# A nanobody against a Corynebacterium glyoxylase-like hydrolase

How does a small protein hold a surface that offers charge, polarity and grease side by side? The target is a glyoxylase-like metal-dependent hydrolase from Corynebacterium, of the beta-lactamase superfamily II. The site studied here shows acids (Glu4, Glu190, Glu204), bases (Arg43, Arg205), a run of small loop residues (Pro199 to Thr202), and strands bearing Ile3, Val151 and Leu194.

Target sequence: MKIEGFTAGPFQANTYVVINGDRALVIDPGMSAYGPTMEIVEREGVTLEAVVLTHGHIDHVRDAAEFELPTYIHPDDEVMFDFSSKPMQEFAQIFAPAIPMMGLDTFKKPGDLRHVNDGETLEVAGLSFTVIHAPGHSPGCVIFKSNSELVAFTGDVIFAGSVGRTDVPLCSPEAMQRSLAGPVWDLADELTLLSGHGPATTMERERATNPYLREAKQASAH

The binder is a nanobody, a single antibody domain that makes contact through three variable loops, CDR1 to CDR3, and here through its framework too. Its residues are numbered straight along the chain.

Starting binder sequence: QVQLVESGGGLVQAGGSLRLSCAASGSNLSNYDVGWYRQAPGKQRELVAVIYIDGLIIYADSVEGRSTISSDNAKNTVYLQLSSLKPEDTAVYYCNAFRIRQGRLTINRRYWGQGTQVTVSS

This is the structural model for those sequences.
Amino acid sequence: MKIEGFTAGPFQANTYVVINGDRALVIDPGMSAYGPTMEIVEREGVTLEAVVLTHGHIDHVRDAAEFELPTYIHPDDEVMFDFSSKPMQEFAQIFAPAIPMMGLDTFKKPGDLRHVNDGETLEVAGLSFTVIHAPGHSPGCVIFKSNSELVAFTGDVIFAGSVGRTDVPLCSPEAMQRSLAGPVWDLADELTLLSGHGPATTMERERATNPYLREAKQASAH
Amino acid sequence: QVQLVESGGGLVQAGGSLRLSCAASGSNLSNYDVGWYRQAPGKQRELVAVIYIDGLIIYADSVEGRSTISSDNAKNTVYLQLSSLKPEDTAVYYCNAFRIRQGRLTINRRYWGQGTQVTVSS
């Protein structure tokens, strides 16, 4: 398994192209991610077979439909493709200065949208992942844990030294606390964490040093 | 590309000490984060200690105050000193070298040794 990551768009979200021999998938192709993704696909001479989404925020999903491929998301974030919905209208008010950069005129729901749920195995491009639901930053936040390599794609659940914000529409600080203290805390020490923003880290480093993860765990003891 | 060989395991009485060694060939360990992990029969592998390139050292709670991880770059070797050993420390101990780099090419590679058995008798 080979992983090529890049930052894309004004929120500097991480997009990952995951390669298995001549087959590939893309994780979180957000704003301006289509071009760089296809450059990698063409340079490596691979077939892109799927889009895999850690959560439904625009900086992670904006280009998903452009690939015209099977696209996987947790069902609780599907509403985030609908910018006419009440939560997304609230989002647009909060992030109004950034709206022109989101490309909403051409943003659309993928034509082949498929669901992943907690505890399921996702098999795409000959790769296998365990789906771990970790809501809080969004209701449909998931971690994709590789079943063959010591790596997990954590989206905006946990970052190097931080966690996903819980002050935007559809968030839940209470759900985030439970996710951090439970399924996130229980991730294996040796996992490399490839997040939606910022540098890679390890689960053992974050368990020992991440103040937000540690605070969540301490709160669960009461 | 890096090959790791653990040594220094064996049978020891409770309260005793051991020094485990992780000797490398093929690359310099100074270019890697290096960890010690252990696995008892029927249990999941767990962290013992990690020394990061940036100088951060992490110990698992179960061995805090009873272990010291260190490196000797001249010998291309990382050591784990275990003291005040308990029967629950009985396990196979593995050395792991890894380098995580993110950019245009995300590199995530872990190299494992074969393990060394530590047995603590009461």
């Amino acid at each position: 398994m080979k992983i090529e990551g890049f930052t894309a768009g004004p929120f500097q979200a991480n997009t990952y192209v995951v390669i298995n021999g001549d087959r590939a998938l893309v994780i979180d192709p957000g704003m301006s991610a289509y071009g760089p993704t296809m450059e990698i696909v063409e340079r490596e001479g691979v077939t892109l077979e799927a889009v895999v989404l850690t959560h439904g925020h625009i900086d992670h999903v904006r280009d998903a439909a452009e690939f015209e491929l099977p696209t996987y998301i947790h069902p609780d974030d599907e509403v985030m493709f609908d910018f006419s919905s009440k939560p997304m209208q609230e989002f647009a008010q909060i992030f109004a200065p950034a709206i022109p950069m989101m490309g909403l005129d051409t943003f659309k729901k993928p034509g082949d949208l498929r669901h992943v749920n907690d505890g399921e195995t996702l098999e795409v491009a000959g790769l296998s992942f365990t789906v771990i639901h970790a809501p809080g930053h969004s209701p449909g936040c998931v971690i994709f844990k590789s079943n063959s390599e010591l790596v997990a794609f954590t989206g905006d659940v946990i970052f190097a030294g931080s966690v996903g914000r819980t002050d935007v529409p559809l968030c839940s600080p209470e759900a985030m606390q439970r996710s951090l203290a439970g399924p996130v805390w229980d991730l294996a020490d040796e996992l490399t964490l490839l997040s939606g923003h910022g540098p890679a880290t390890t689960m053992e480093r974050e368990r020992a040093t991440n103040p937000y993860l540690r605070e969540a765990k301490q709160a669960s003891a009461h | 590309q890096v090959q790791l060989v653990e040594s220094g395991g064996g049978l020891v009485q409770a309260g005793g000490s051991l020094r485990l060694s992780c000797a490398a060939s093929g690359s310099n360990l100074s270019n890697y984060d290096v960890g010690w992990y252990r696995q008892a029969p029927g249990k999941q592998r767990e962290l013992v200690a990690v020394i990061y390139i940036d100088g951060l050292i992490i110990y698992a709670d179960s061995v805090e105050g009873r272990s010291t991880i260190s490196s000797d770059n001249a010998k291309n070797t990382v050591y784990l000193q275990l003291s005040s050993l308990k029967p629950e420390d009985t396990a196979v101990y593995y050395c792991n070298a890894f380098r995580i780099r993110q950019g245009r090419l995300t590199i995530n590679r872990r190299y494992w040794g074969q393990g060394t058995q530590v047995t603590v008798s009461s």

Both structures and verdicts are computed, not measured: a structure prediction model proposes each complex, and its scoring of the interface decides how each change is judged. Each variant is built on the incumbent, the best design so far.

1. Up, down, or flat: predicted binding after isoleucine 100 to leucine and leucine 105 to threonine, both in CDR3? Up, and the variant becomes the incumbent. Ile100 packs against the target's Thr192, Ala200 and Thr201; Leu100 keeps the two threonines and trades Ala200 for Thr202. Residue 105 only grazes Lys2, Ile3 and Glu4, before and after. Threonine's polarity may suit those charged neighbors better than leucine, but the two substitutions arrive together, and binder Arg104 loses its salt bridge with Glu4.

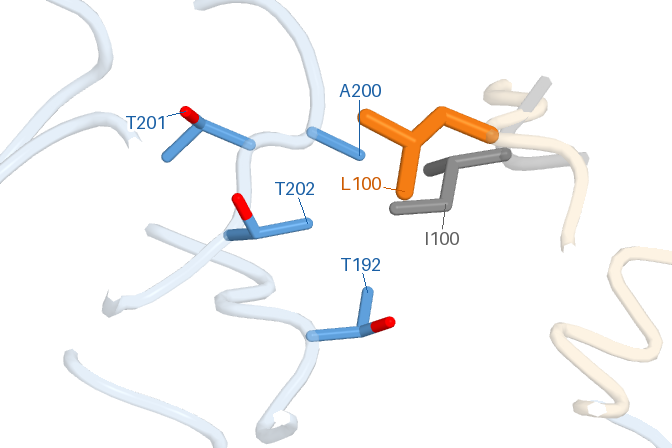
Isoleucine 100 to leucine, with the old side chain in gray, the new one in orange, and the target's Thr192, Ala200, Thr201 and Thr202 in blue. Throughout, dashed lines are the polar contacts of just the one model drawn; a bond that most other predictions lack is treated as absent in the text.

2. Give a verdict on isoleucine 107 to aspartate, in CDR3: tighter, looser, or the same predicted binding? Tighter, and this becomes the incumbent. Yet neither side chain holds a steady contact with the target. Elsewhere, binder Tyr37 gains packing on Asp189 and a hydrogen bond to the backbone of Glu190, while contacts from Leu47, Tyr52 and Asn108 drop away. The contacts do not settle the matter; perhaps a charged residue is simply more at ease than isoleucine in a spot exposed to water.

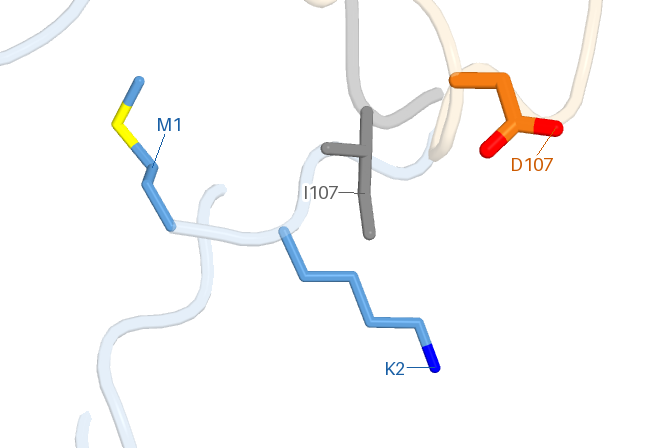
Isoleucine 107 to aspartate, shown with the target's Met1 and Lys2.

3. How does tyrosine 52 to threonine, in CDR2, look for predicted binding? Poor; binding becomes far worse, and the incumbent stays. Tyr52 hydrogen-bonds to the target's Thr202 and packs on Arg205. Thr52 still packs on Arg205 but loses the bond to Thr202. Other contacts go too, among them Leu56 on Arg205 and the backbone pairing of binder Gly103 with target Gly5. Threonine is much smaller and has no aromatic ring, so it probably cannot fill tyrosine's place.

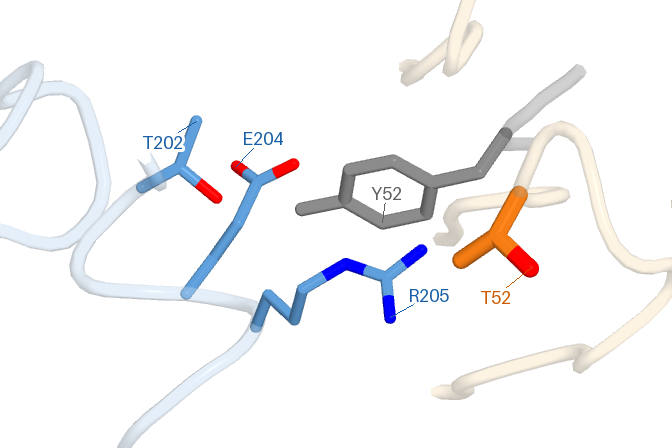
Tyrosine 52 to threonine, shown with the target's Thr202, Glu204 and Arg205.

4. Which way does the predicted affinity for the target move with arginine 101 to serine and asparagine 108 to valine, both in CDR3? Upward, and the variant is the new incumbent. Arg101 merely brushes Ala200, and Ser101 has no steady contact. Asn108 packs on the target's Thr192 and bonds to it through its own backbone; Val108 gives up that bond but packs on Ile3, Val151 and Thr192. A greasy side chain plausibly suits Ile3 and Val151 better than a polar one, though the pair is not tested separately.

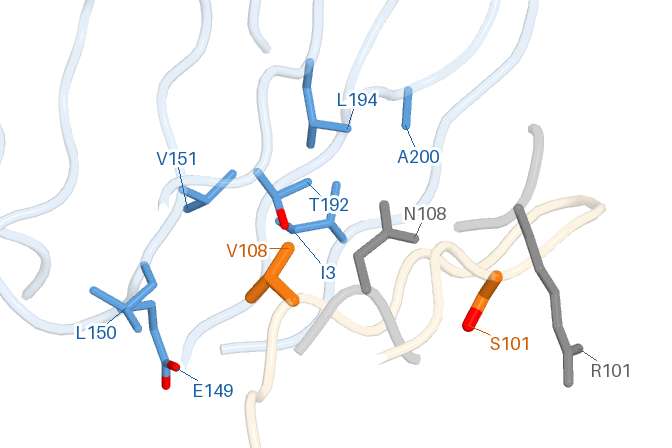
Arginine 101 to serine and asparagine 108 to valine, shown with the target's Ile3, Glu149, Leu150, Val151, Thr192, Leu194 and Ala200.

5. Pick the right word for the predicted binding of the variant with isoleucine 58 to phenylalanine (CDR2) and arginine 104 to serine (CDR3): stronger or weaker? Weaker, by a wide margin, so the incumbent stays. Ile58 packs on the target's Arg205 and Ala208. Arg104 pairs backbone to backbone with Gly5, while its side chain sits near the like-charged Arg43. The model cannot place the new variant reliably, so there are no new contacts to read. Phenylalanine's bulk may be one problem, but the blame cannot be divided.

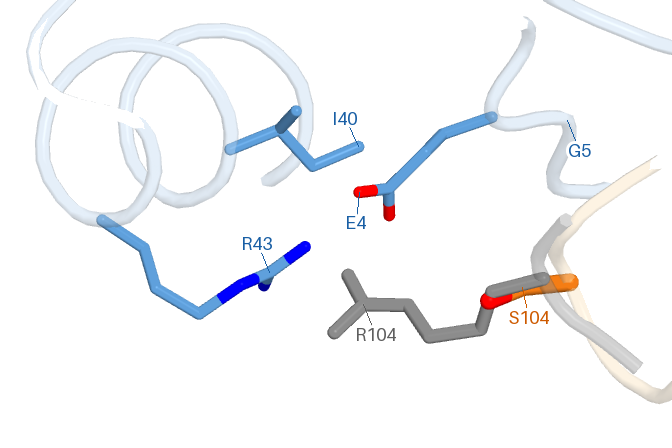
Arginine 104 to serine, shown with the target's Glu4, Gly5, Ile40 and Arg43.

6. Up, down, or flat: predicted binding after tyrosine 52 to glutamate, leucine 100 to asparagine, glycine 103 to serine and threonine 106 to leucine? Down, and far down; the incumbent stays. In CDR2, Glu52 forms a salt bridge with the target's Arg205 but gives up tyrosine's hydrogen bonds to Thr202 and the Arg205 backbone. In CDR3, Leu106 reaches Ile3, Tyr16 and Leu194, where Thr106 packs only on Leu194, and residue 103 has no steady contact either way. Asn100 loses all of Leu100's packing on Thr192 and Ala200 to Thr202, perhaps because it is too polar for that role. The whole pose shifts, so no single substitution can be blamed.

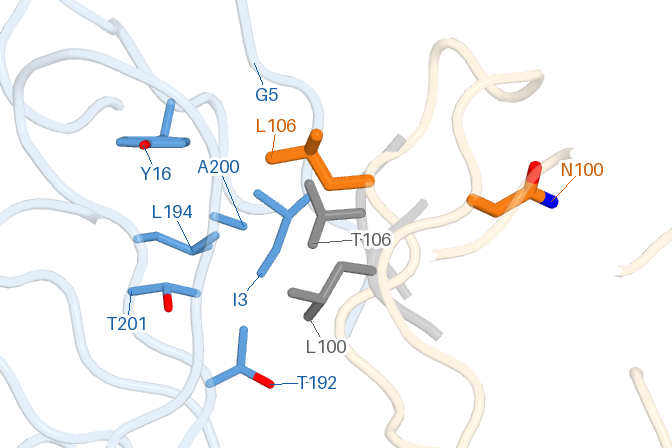
Leucine 100 to asparagine and threonine 106 to leucine, shown with the target's Ile3, Gly5, Tyr16, Thr192, Leu194, Ala200 and Thr201.

7. Give a verdict on threonine 105 to leucine with valine 108 to asparagine, which restores the starting residues at both CDR3 positions: tighter, looser, or the same predicted binding? Looser, and the incumbent stays. Thr105's hydrogen bond to the target's Glu4 gives way to leucine's packing on Lys2, Glu4 and Glu44, plus a bond from its backbone to Glu4. Val108's packing on Ile3, Val151 and Thr192 shrinks to a light touch on Thr192 and Leu194. Polar asparagine is a likely mismatch for the greasy residues there, though both substitutions may contribute.

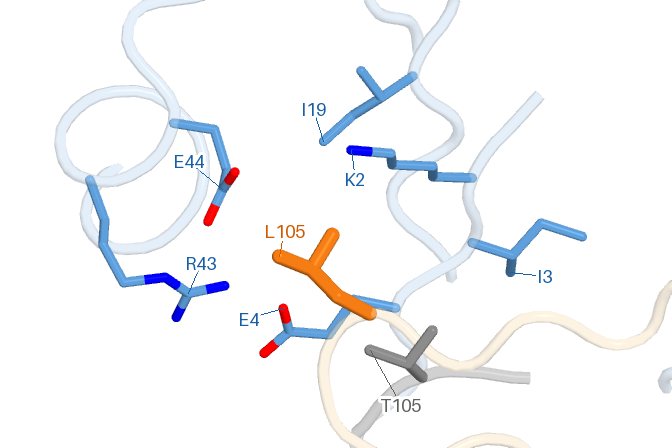
Threonine 105 to leucine, shown with the target's Lys2, Ile3, Glu4, Ile19, Arg43 and Glu44.

8. How does the set valine 50 to threonine, tyrosine 52 to leucine, leucine 100 to phenylalanine and threonine 105 to isoleucine look for predicted binding? Poor; binding deteriorates, and the incumbent stays. Thr50, in CDR2, adds a hydrogen bond to the target's Glu204. Leu52 still packs on Arg205 but loses tyrosine's hydrogen bonds, as a side chain with no polar group must. Phe100 moves to Ala160, Thr201 and Arg205, and Ile105 swaps its bond to Glu4 for packing on Gly5, Phe6 and Asn14. The pose shifts, and binder Asp54 loses its salt bridge with Arg205. The four effects remain tangled.

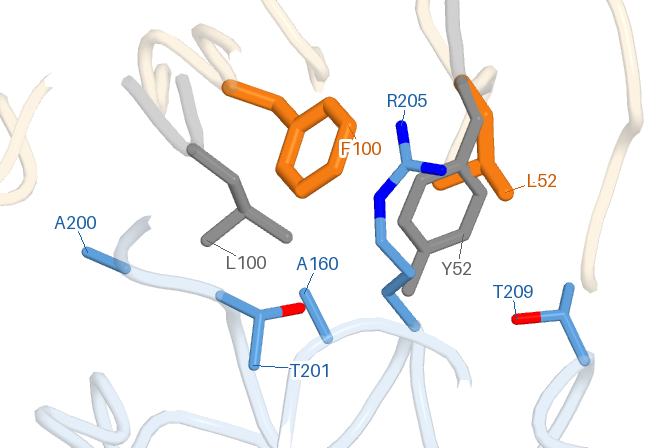
Tyrosine 52 to leucine and leucine 100 to phenylalanine, with the old binder laid onto the new pose, beside the target's Ala160, Ala200, Thr201, Arg205 and Thr209.

9. Which way does the predicted affinity move with tyrosine 52 to glycine, isoleucine 58 to glutamate, threonine 105 to alanine and threonine 106 to alanine? Sharply downward, and the incumbent stays. At stake are Tyr52's contacts with the target's Thr202 and Arg205, Ile58's packing on Arg205 and Ala208, Thr105's bond to Glu4, and Thr106's packing on Leu194 and backbone pairing with Ile3. The model finds no dependable position for the variant. Glycine has no side chain to replace tyrosine's, a plausible part of the loss, but four changes at once hide their shares.

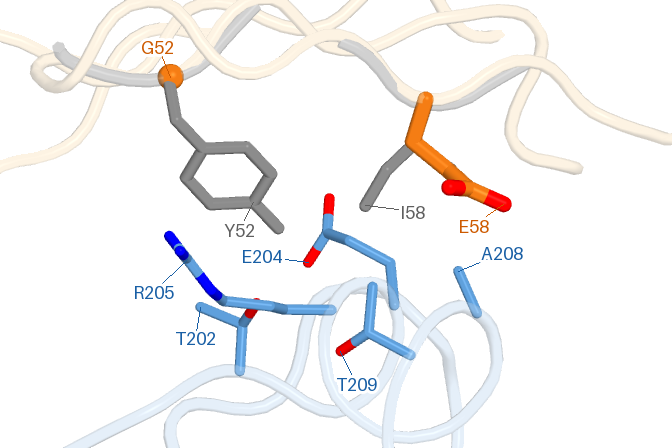
Tyrosine 52 to glycine and isoleucine 58 to glutamate, with the variant laid onto the earlier design's pose, beside the target's Thr202, Glu204, Arg205, Ala208 and Thr209.

10. Pick the right word for the predicted binding of the CDR3 variant with leucine 100 to proline, threonine 105 to valine, valine 108 to leucine and arginine 110 to isoleucine: stronger or weaker? Much weaker, and the incumbent stays. Arg110 makes a salt bridge with the target's Glu204, hydrogen-bonds to the backbone of Glu190, and packs on Leu150 and Glu190. Isoleucine has no charge to offer Glu204, which may well matter. Again the placement is too uncertain to give new contacts, and the other three substitutions could share the blame.

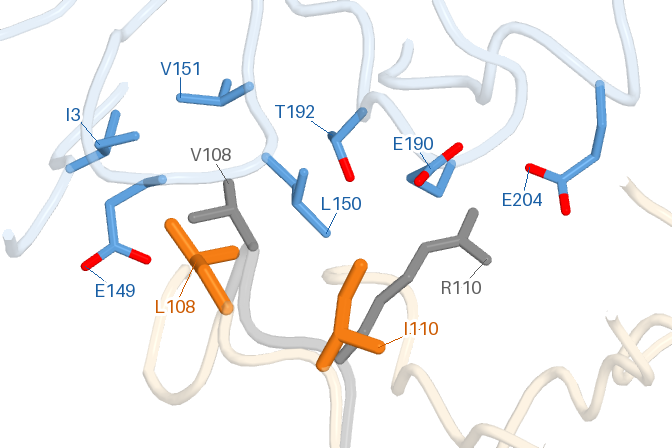
Valine 108 to leucine and arginine 110 to isoleucine, with the variant laid onto the earlier design's pose, beside the target's Ile3, Glu149, Leu150, Val151, Glu190, Thr192 and Glu204.

11. Up, down, or flat: predicted binding after leucine 29 to isoleucine and aspartate 33 to asparagine in CDR1, with threonine 106 to isoleucine and arginine 109 to lysine in CDR3? Up, and the variant becomes the incumbent. Residues 29, 33 and 109 have no steady contact with the target before or after. Ile106 keeps the backbone pairing with Ile3 and packs on Ile3, Tyr16 and Leu194, where Thr106 packs on Leu194 alone. The larger, greasier side chain is a reasonable explanation, but not an isolated one.

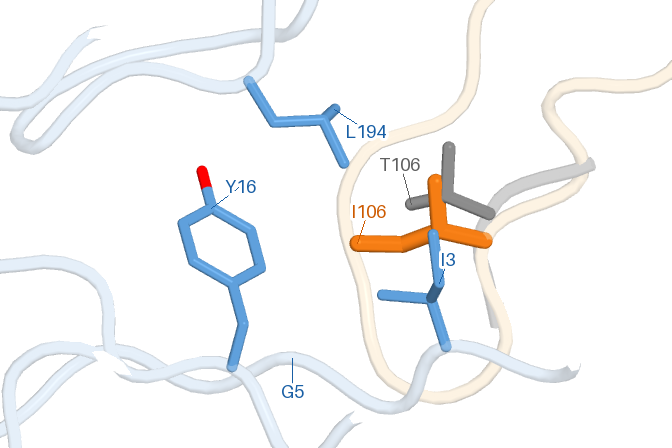
Threonine 106 to isoleucine, shown with the target's Ile3, Gly5, Tyr16 and Leu194.

12. Give a verdict on serine 101 to glutamate with isoleucine 106 to valine, both in CDR3: tighter, looser, or the same predicted binding? About the same, so the incumbent stays. Ser101's faint touch on Ala200 disappears. Val106 keeps the backbone pairing with Ile3 and the packing on Ile3 and Leu194, losing only Tyr16. Valine is a little smaller but just as greasy, which may be why so little changes.

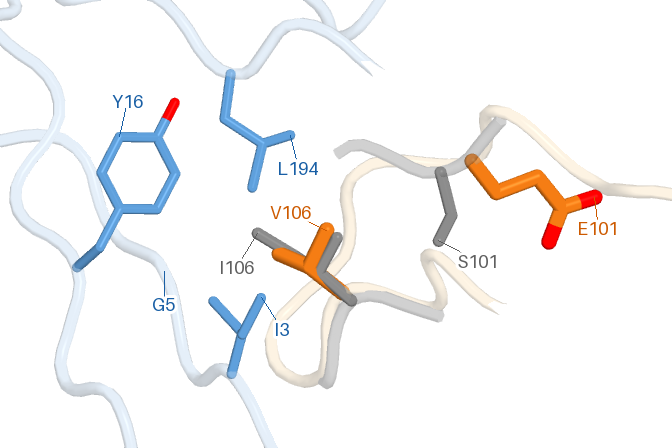
Serine 101 to glutamate and isoleucine 106 to valine, shown with the target's Ile3, Gly5, Tyr16 and Leu194.

13. How does the set tyrosine 52 to tryptophan, leucine 100 to tyrosine, glutamine 102 to threonine and arginine 104 to threonine look for predicted binding? Poor; binding worsens, and the incumbent stays. Trp52 packs on the target's Glu204 and Arg205 but makes neither of tyrosine's hydrogen bonds, to Thr202 and Glu204. Tyr100 packs on the same three residues as Leu100, Ala200 to Thr202. Thr102 loses a slight contact with Pro199 and Ala200, while Thr104 gains a hydrogen bond to Glu4 and keeps its backbone pairing with Gly5. Tryptophan is aromatic but lacks tyrosine's hydroxyl, a possible reason among several.

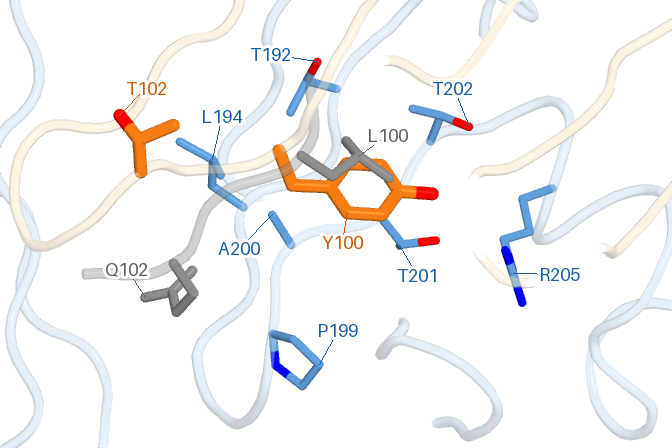
Leucine 100 to tyrosine and glutamine 102 to threonine, shown with the target's Thr192, Leu194, Pro199, Ala200, Thr201, Thr202 and Arg205.

14. Which way does the predicted affinity move with valine 50 to proline, leucine 100 to alanine, serine 101 to alanine and arginine 110 to leucine? Downward, by a large step, and the incumbent stays. Val50 packs on the target's Glu204, Leu100 on Ala200 to Thr202, and Arg110 bridges to Glu204 while also holding Glu190 and Leu150. The model settles on no trustworthy arrangement for the variant. Leucine, like isoleucine before it, cannot answer Glu204's charge, but this result too belongs to the whole set.

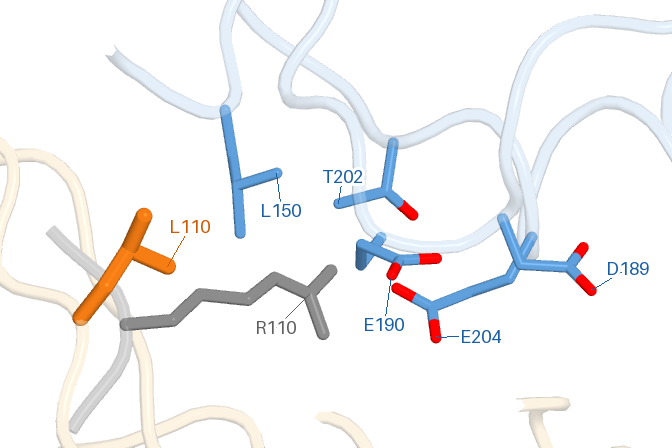
Arginine 110 to leucine, with the variant laid onto the earlier design's pose, beside the target's Leu150, Asp189, Glu190, Thr202 and Glu204.

The overall best is therefore the variant that brings in Ile29, Asn33, Ile106 and Lys109, on top of the earlier gains Leu100, Ser101, Thr105, Asp107 and Val108. Its predicted binding is far better than the starting design's.

Final binder sequence: QVQLVESGGGLVQAGGSLRLSCAASGSNISNYNVGWYRQAPGKQRELVAVIYIDGLIIYADSVEGRSTISSDNAKNTVYLQLSSLKPEDTAVYYCNAFRLSQGRTIDVKRYWGQGTQVTVSS

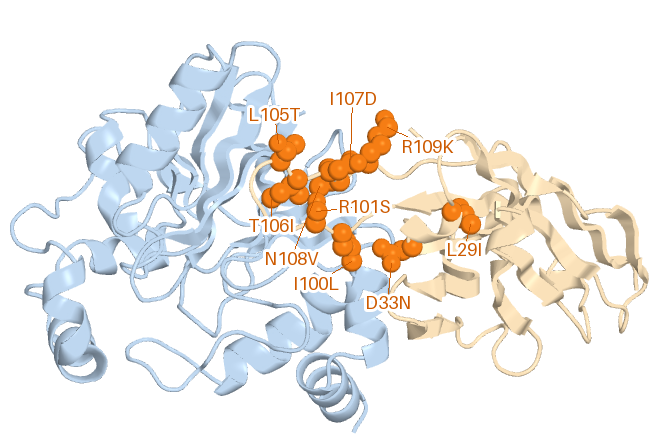
The whole final complex, with the target in pale blue, the binder in pale orange, and the side chains that differ from the start as orange spheres.

So what does this target want from a binder? The predictions favor tyrosine at position 52, where it packs on Arg205 and hydrogen-bonds to Thr202 and Glu204. Threonine alone is far worse there, and glutamate, leucine, glycine and tryptophan all appear in losing sets. They also favor greasy residues facing the strands: valine at 108, near Ile3 and Val151, and isoleucine or valine at 106, near Ile3 and Leu194. Leucine at either position appears only in losing company, so it remains unjudged.

At 100, leucine suits the small loop residues; asparagine, phenylalanine, proline, tyrosine and alanine all sit in losing sets. At 105, threonine can bond to Glu4, and its greasy replacements fare no better, though never alone. Aspartate at 107 helps by itself, for reasons the contacts do not show.

Charge needs matching. Arg110 faces Glu204, and both uncharged replacements fall in sets that fail badly. Arg45 with Glu190, and Asp54 with Arg205, look worth keeping by the same logic, though neither is tested. Ile58 is also safer left alone, since phenylalanine and glutamate both come with large losses. Arg104 sits awkwardly near Arg43, yet neither set that replaces it improves the prediction. The things to avoid, then, are losing Tyr52's ring and hydrogen bonds, putting polar residues against the greasy strands, and leaving Glu204 without its positive partner.